Mutating a nanobody against the copper chaperone PCu(A)C

The starting design is a 126-residue nanobody with no clearly defined way of sitting on its target, the copper chaperone PCu(A)C from Acidisphaera. All structures and binding changes described here are computed predictions, not laboratory observations.

Target sequence: MTVRPRFRQVRGRAARALFATGAAALIGTAALAAEPGLTVTDGWLRVIIAGRPAAGYFTVRNDGATPRVLNGARSPACGSLMLHRSTEAGGQERMEMVATATVPAHGTLRFTPGDYHLMCMQPTAAVRPGAKVPVTLTFADGGTVSGNFMVRGAKGQ

Starting nanobody: DVQLVESGGGLVQAGGSLRLSCAASGFTSSNSDDYWGRQAPGKGREWVSGITGSGRLTAYASSVKGRFTISRDNAKNTLYLQMNNLKPEDTALYYCVKLTSESLNREDDPIFYMYWGQGTQVTVSS

Residues are numbered sequentially along each chain, without an antibody numbering scheme. Every mutation is in the binder, and each mutant is built on and compared with the running best, initially the starting design.

The first mutant is L57W/F112L, changing Leu57 in CDR2 and Phe112 in CDR3, neither of which has assignable contacts. There is reason to expect that the pair makes binding weaker. The binder's placement remains uncertain, so contacts cannot explain why, and both mutations are dropped.

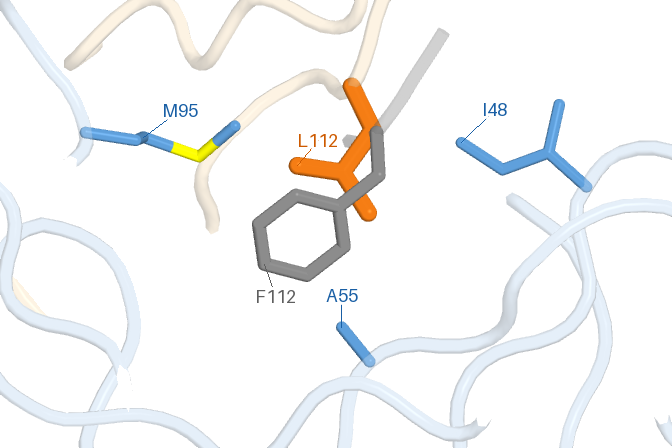
F112L with target Ile48, Ala55 and Met95, the old binder laid onto the new pose, showing the old side chain in gray, the new one in orange and target residues in blue. Each close-up shows one of several predicted models, with close polar atoms joined by dashes; the text goes by what most predictions agree on, which may be fewer bonds.

Y113D puts an acid in place of CDR3's Tyr113, whose partners are likewise undefined. Compared with the running best, this mutant shows essentially no change in predicted affinity. It finds no settled position either, and Tyr113 stays.

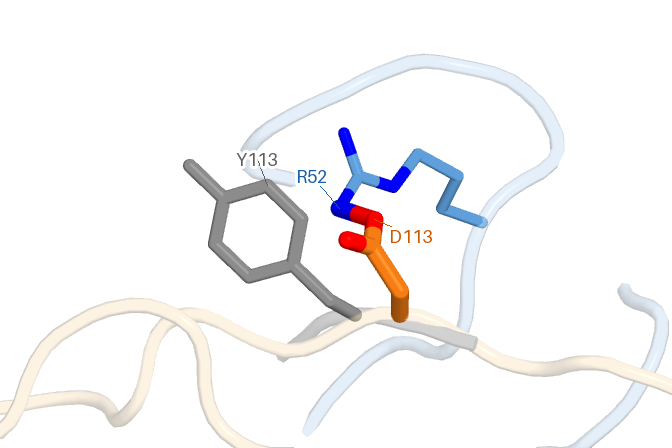
Y113D with target Arg52.

D33N turns Asp33 in CDR1, also without defined contacts, into its neutral amide. Here the prediction is that the mutant binds better. The binder now takes up a definite position, with Asn33 hydrogen bonding to the backbone of target Met95 and Met97 and resting against Glu96. Removing a negative charge beside that glutamate plausibly lets the loop approach the target strand. D33N is carried forward.

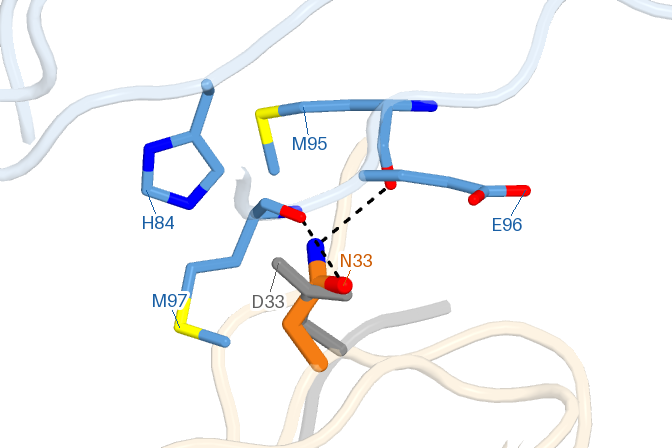
D33N with target His84, Met95, Glu96 and Met97.

Y35Q replaces Tyr35 in CDR1, which lies against target Met82 and hydrogen bonds to His84. With Y35Q, the binder is predicted to hold the target less firmly, and its placement becomes uncertain again. Glutamine can hydrogen bond, but probably cannot replace the broad ring against the methionine. Tyr35 is retained.

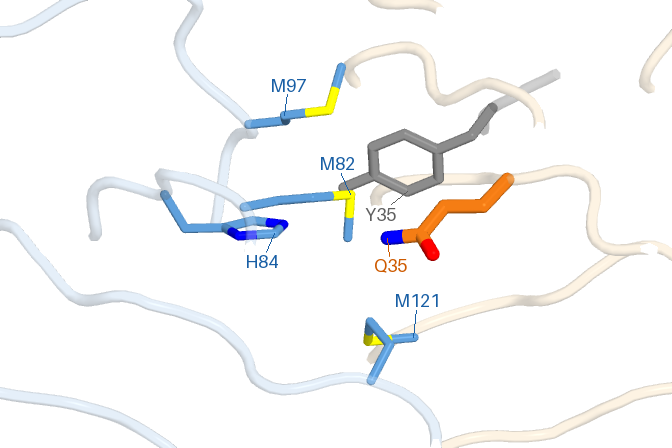
Y35Q with target Met82, His84, Met97 and Met121.

S103F/Y113N alters CDR3, where Ser103 grazes target Glu93 and Tyr113 leans on target Arg52. With this pair, the modelled binder may well bind just as before. Phe103 meets Glu93 and Asn113 hydrogen bonds to Arg52, but binder Asn33 loses its contacts with target Glu96 and the Met97 backbone. Gains and losses may cancel, and neither mutation is kept.

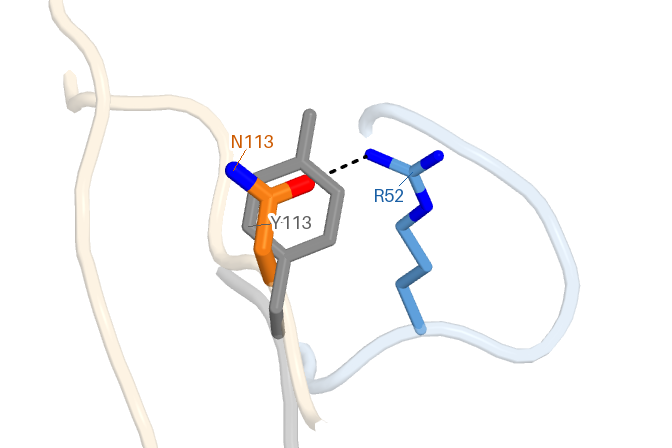
Y113N with target Arg52.

I111V shortens Ile111 in CDR3, which only brushes target Ile48, Ile49 and Arg52. We can expect this to make binding neither stronger nor weaker. Val111 settles against Ile48, suggesting that either branched hydrophobic residue suits this target loop. The running best is unchanged.

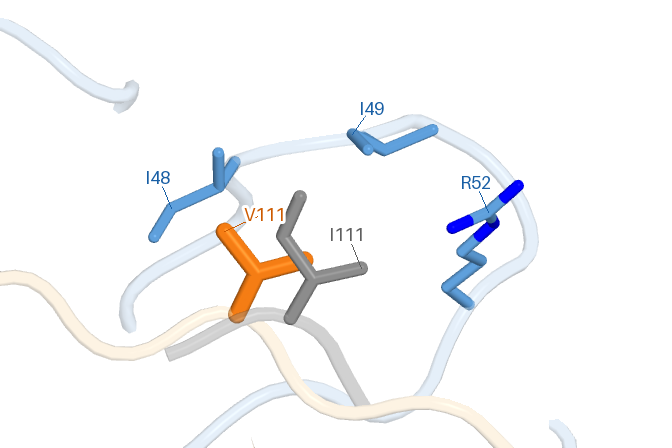
I111V with target Ile48, Ile49 and Arg52.

N33G removes the side chain of Asn33, the residue that bonds to the backbone of target Met95 and Met97 and touches Glu96. Against the running best, computed affinity is about the same, although Gly33 only skims Met95. This suggests that D33N helps more by removing a charge than by adding hydrogen bonds. Asn33 stays.

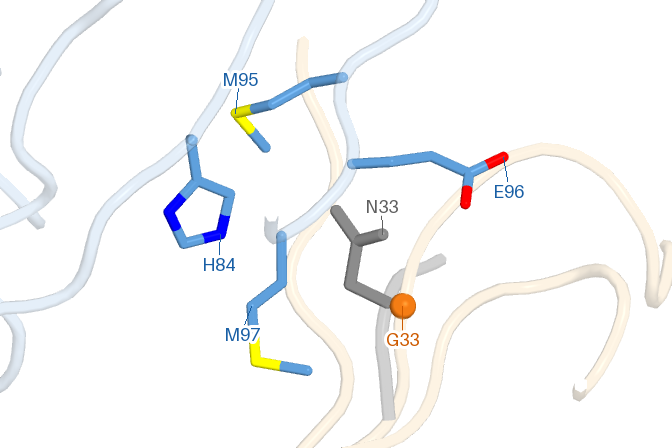
N33G with target His84, Met95, Glu96 and Met97.

M114D changes Met114 in CDR3, which sits against target Pro53, Met121 and Gln122. The verdict is better predicted binding. Asp114 keeps the Pro53 contact and hydrogen bonds to the Gln122 backbone. Binder Pro110 and Trp116 gain contacts with target Glu93 and Met121 respectively, while binder Asn33 lets go of Glu96 and the Met97 backbone. A shorter side chain anchored to the target's backbone may seat CDR3 more snugly. M114D joins the running best.

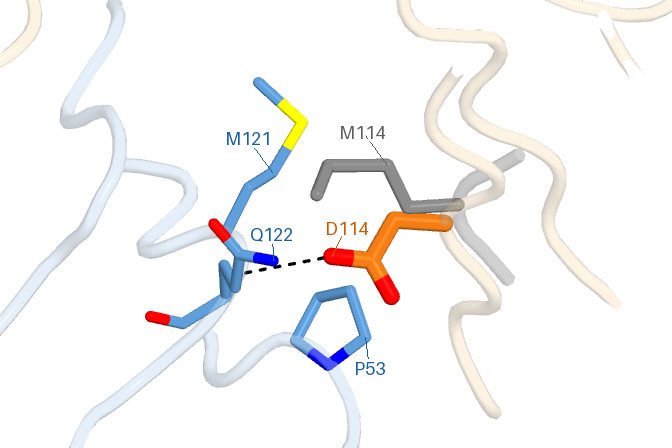
M114D with target Pro53, Met121 and Gln122.

Y113F takes the hydroxyl off Tyr113, which lies along target Arg52. With Y113F, the binder is predicted to hold the target just as firmly. Phe113 still meets Arg52, so the hydroxyl appears dispensable, though binder Pro110 slips away from target Glu93. The mutation is not adopted.

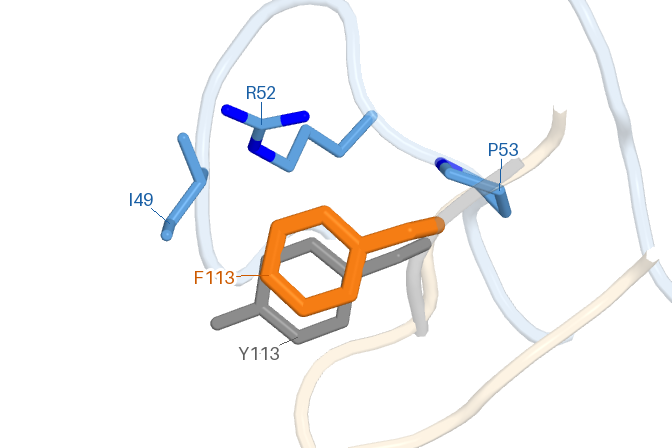
Y113F with target Ile49, Arg52 and Pro53.

G50S/S101I/D114T spans CDR2 and CDR3. Gly50 lightly touches target Met97, Ser101 grazes target Glu93 and Met95, and Asp114 engages target Pro53 and the Gln122 backbone. With these mutations, the binder may well bind less avidly, according to the prediction. It no longer has a reliable placement. Losing the aspartate's hydrogen bond could contribute, but no single mutation can be blamed, and all are discarded.

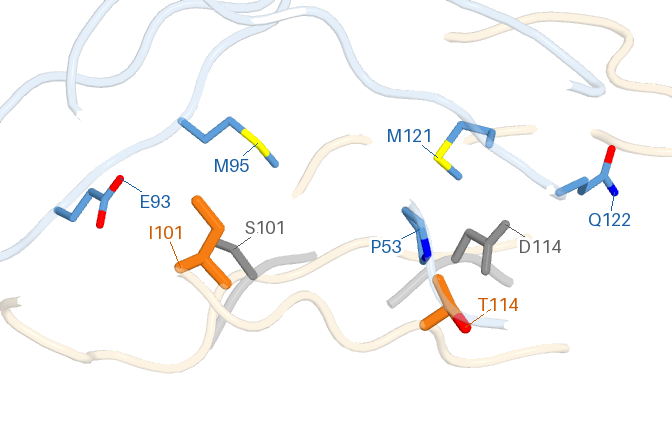
D114T and S101I with target Pro53, Glu93, Met95, Met121 and Gln122.

G50L/T52S/L57S reworks CDR2, where Gly50, Thr52 and Leu57 all skim target Met97, and Leu57 also skims Glu96. There is reason to expect stronger binding from this combination. Leu50 presses against Met97, Ser52 has no lasting contact, and Ser57 just reaches Glu96. Binder Tyr35 switches its hydrogen bond from target His84 to Ser80. Leucine filling space beside the methionine is a likely explanation, although its effect is not isolated. All three mutations are carried forward.

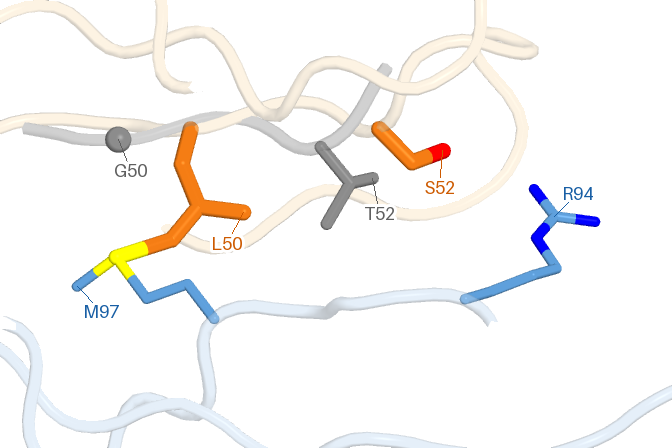
G50L and T52S with target Arg94 and Met97.

N33L puts a hydrophobic side chain in place of Asn33, which now bonds to the backbone of target Met95. Compared with the running best, the mutant shows a large loss of predicted affinity, and its position on the target is unresolved. Since glycine was tolerated in an earlier design, the trouble is probably nonpolar bulk against the strand's polar backbone, more than the missing bond. Asn33 remains.

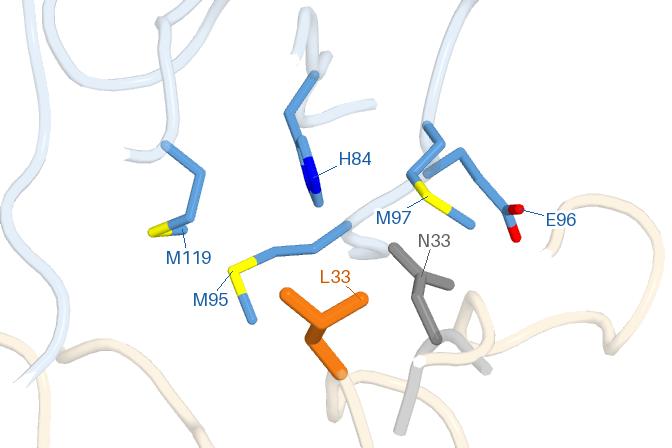
N33L with target His84, Met95, Glu96, Met97 and Met119.

G53R/R56S changes Gly53 and Arg56 in CDR2, neither in steady contact with the target. This mutant comes out as a better binder in the prediction. Arg53 hydrogen bonds to the backbone of target Met95 and uses its own backbone to bond to Glu96, while Ser56 stays clear. These bonds may outweigh the repulsion from nearby target Arg94. The pair enters the running best.

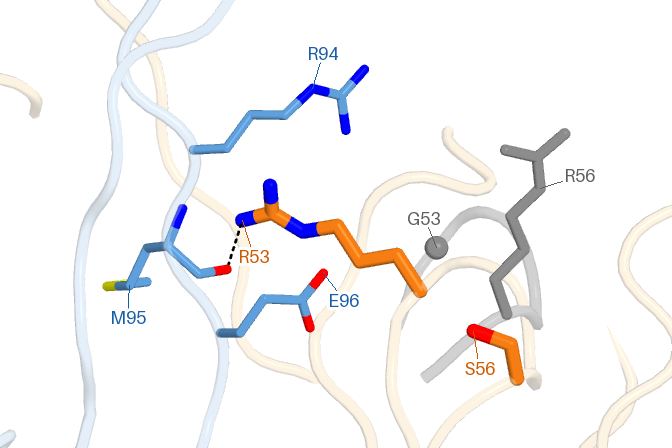
G53R and R56S with target Arg94, Met95 and Glu96.

S101G trims Ser101 in CDR3, which at this stage has no persistent target contact. With S101G, the binder is expected to hold the target less firmly. Gly101 has no steady partner either, but binder Arg53 loses its backbone bond to target Glu96. Glycine may loosen CDR3 and disturb the fit indirectly. Ser101 is kept.

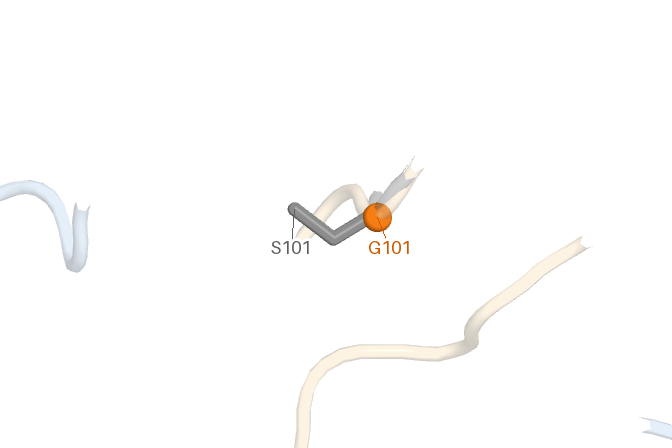
S101G, with no target residue close enough to be drawn.

S57L/S101G pairs that glycine with a return to leucine at position 57; neither serine consistently touches the target. With both, the modelled binder may well bind far less avidly. Leu57 meets target Val98, Gly101 brushes Met95, and binder Asn33 regains its bond to the Met97 backbone. However, binder Trp47 leaves target Ala99, and Arg53 again loses its bond to Glu96. The added contacts seem not to make up for a shifted fit, and the mutant is set aside.

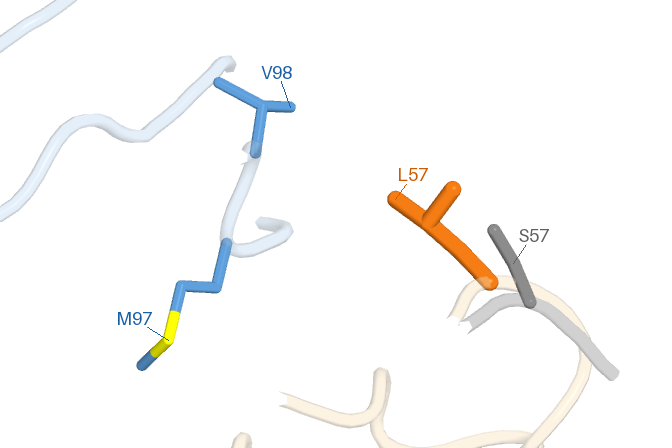
S57L with target Met97 and Val98.

S101G/S103A/D108G pares down Ser101, Ser103 and Asp108 in CDR3, all without stable target contacts. We can expect it to make binding much weaker. Of the new residues, only Gly101 even grazes the target, at Met95, while binder Ala59 replaces Trp47 against target Ala99. These contacts hardly explain so large a loss; the glycines may make the loop too flexible. None is kept.

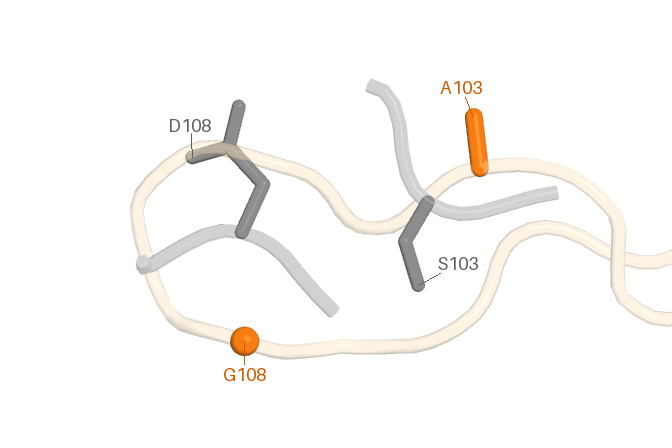
D108G and S103A, with no target residue close enough to be drawn.

D34S/L99D/R106S changes CDR1 and CDR3. Asp34 just reaches target Met97, Leu99 nestles among target Pro53, His84, Met95, Met119 and Met121, and Arg106 has no regular partner. Relative to the running best, the mutant shows a gain in predicted affinity. Asp99 hydrogen bonds to His84 and lies against it and Met121, Ser34 still skims Met97, and Ser106 stays free. Binder Ser52 now bonds to target Glu96 and binder Asn33 to the Met97 backbone, though binder Tyr35 leaves Met121. The histidine may favor a polar partner, and removing Asp34 may offset the added charge, but these effects are not separated. All three are carried forward.

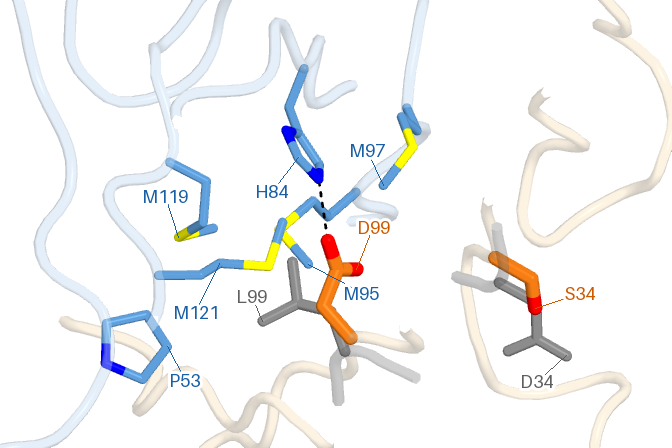
L99D and D34S with target Pro53, His84, Met95, Met97, Met119 and Met121.

Y35R/S54D/D99L touches every CDR. Tyr35 bonds to target Ser80 and rests on Met82 and Met97, Ser54 bonds to target Glu96, and Asp99 engages target His84 and Met121. The prediction here is far worse binding, with no dependable placement. Leu99 was compatible with a defined complex earlier, so losing the aromatic ring or placing an acid beside Glu96 is the likelier cause of that disruption. The mutant is discarded.

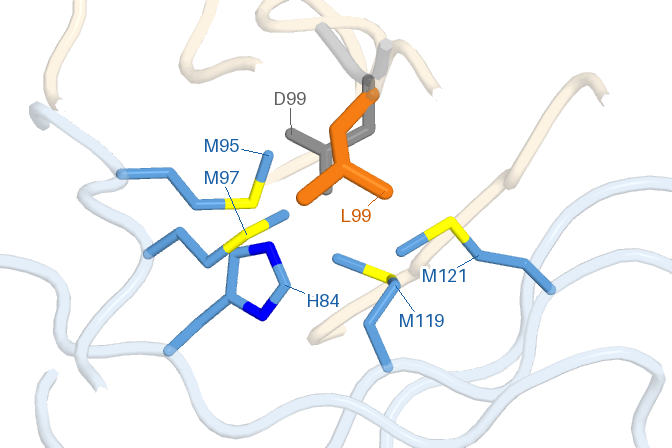
D99L with target His84, Met95, Met97, Met119 and Met121, the mutant laid onto the earlier design's pose.

The best design overall carries D33N/D34S/G50L/T52S/G53R/R56S/L57S/L99D/R106S/M114D. It is predicted to bind far better than the start, through a confidently modelled interface.

Final nanobody: DVQLVESGGGLVQAGGSLRLSCAASGFTSSNSNSYWGRQAPGKGREWVSLISRSGSSTAYASSVKGRFTISRDNAKNTLYLQMNNLKPEDTALYYCVKDTSESLNSEDDPIFYDYWGQGTQVTVSS

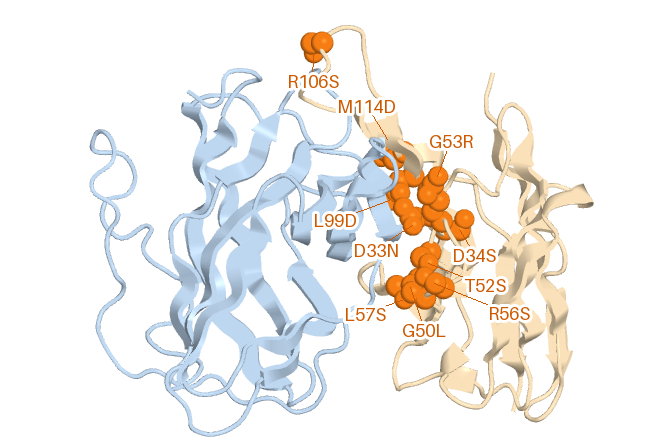
The final complex, with the target in pale blue, the binder in pale orange and side chains that differ from the start as orange spheres.

The predictions favor a binder that covers this target's methionines while satisfying the polar groups between them. Along the target strand from Met95 to Met97, that means a small or polar neutral residue at binder position 33, with Ser52 and Ser54 hydrogen bonding to target Glu96 and Arg53 forming a salt bridge to it. Aromatic and aliphatic binder residues supply the cover: Tyr35 and Trp47 on target Met82, Leu50 on Met97, and Phe112 on Met95 and Met119.

The favored design also uses short hydrogen bond acceptors, Asp99 for target His84 and Asp114 for the target Gln122 backbone. Binder Asp109 pairs with target Arg46, and the framework's Arg45 and Trp116 reach Gln122, though these binder residues were never varied. Binder positions 111 and 113 appear tolerant of substitution.

The predictions argue against an acid or a bulky hydrophobic residue at binder position 33, against giving up the ring at 35, and against glycine at 101, where serine seems to matter even when it makes no steady contact with the target.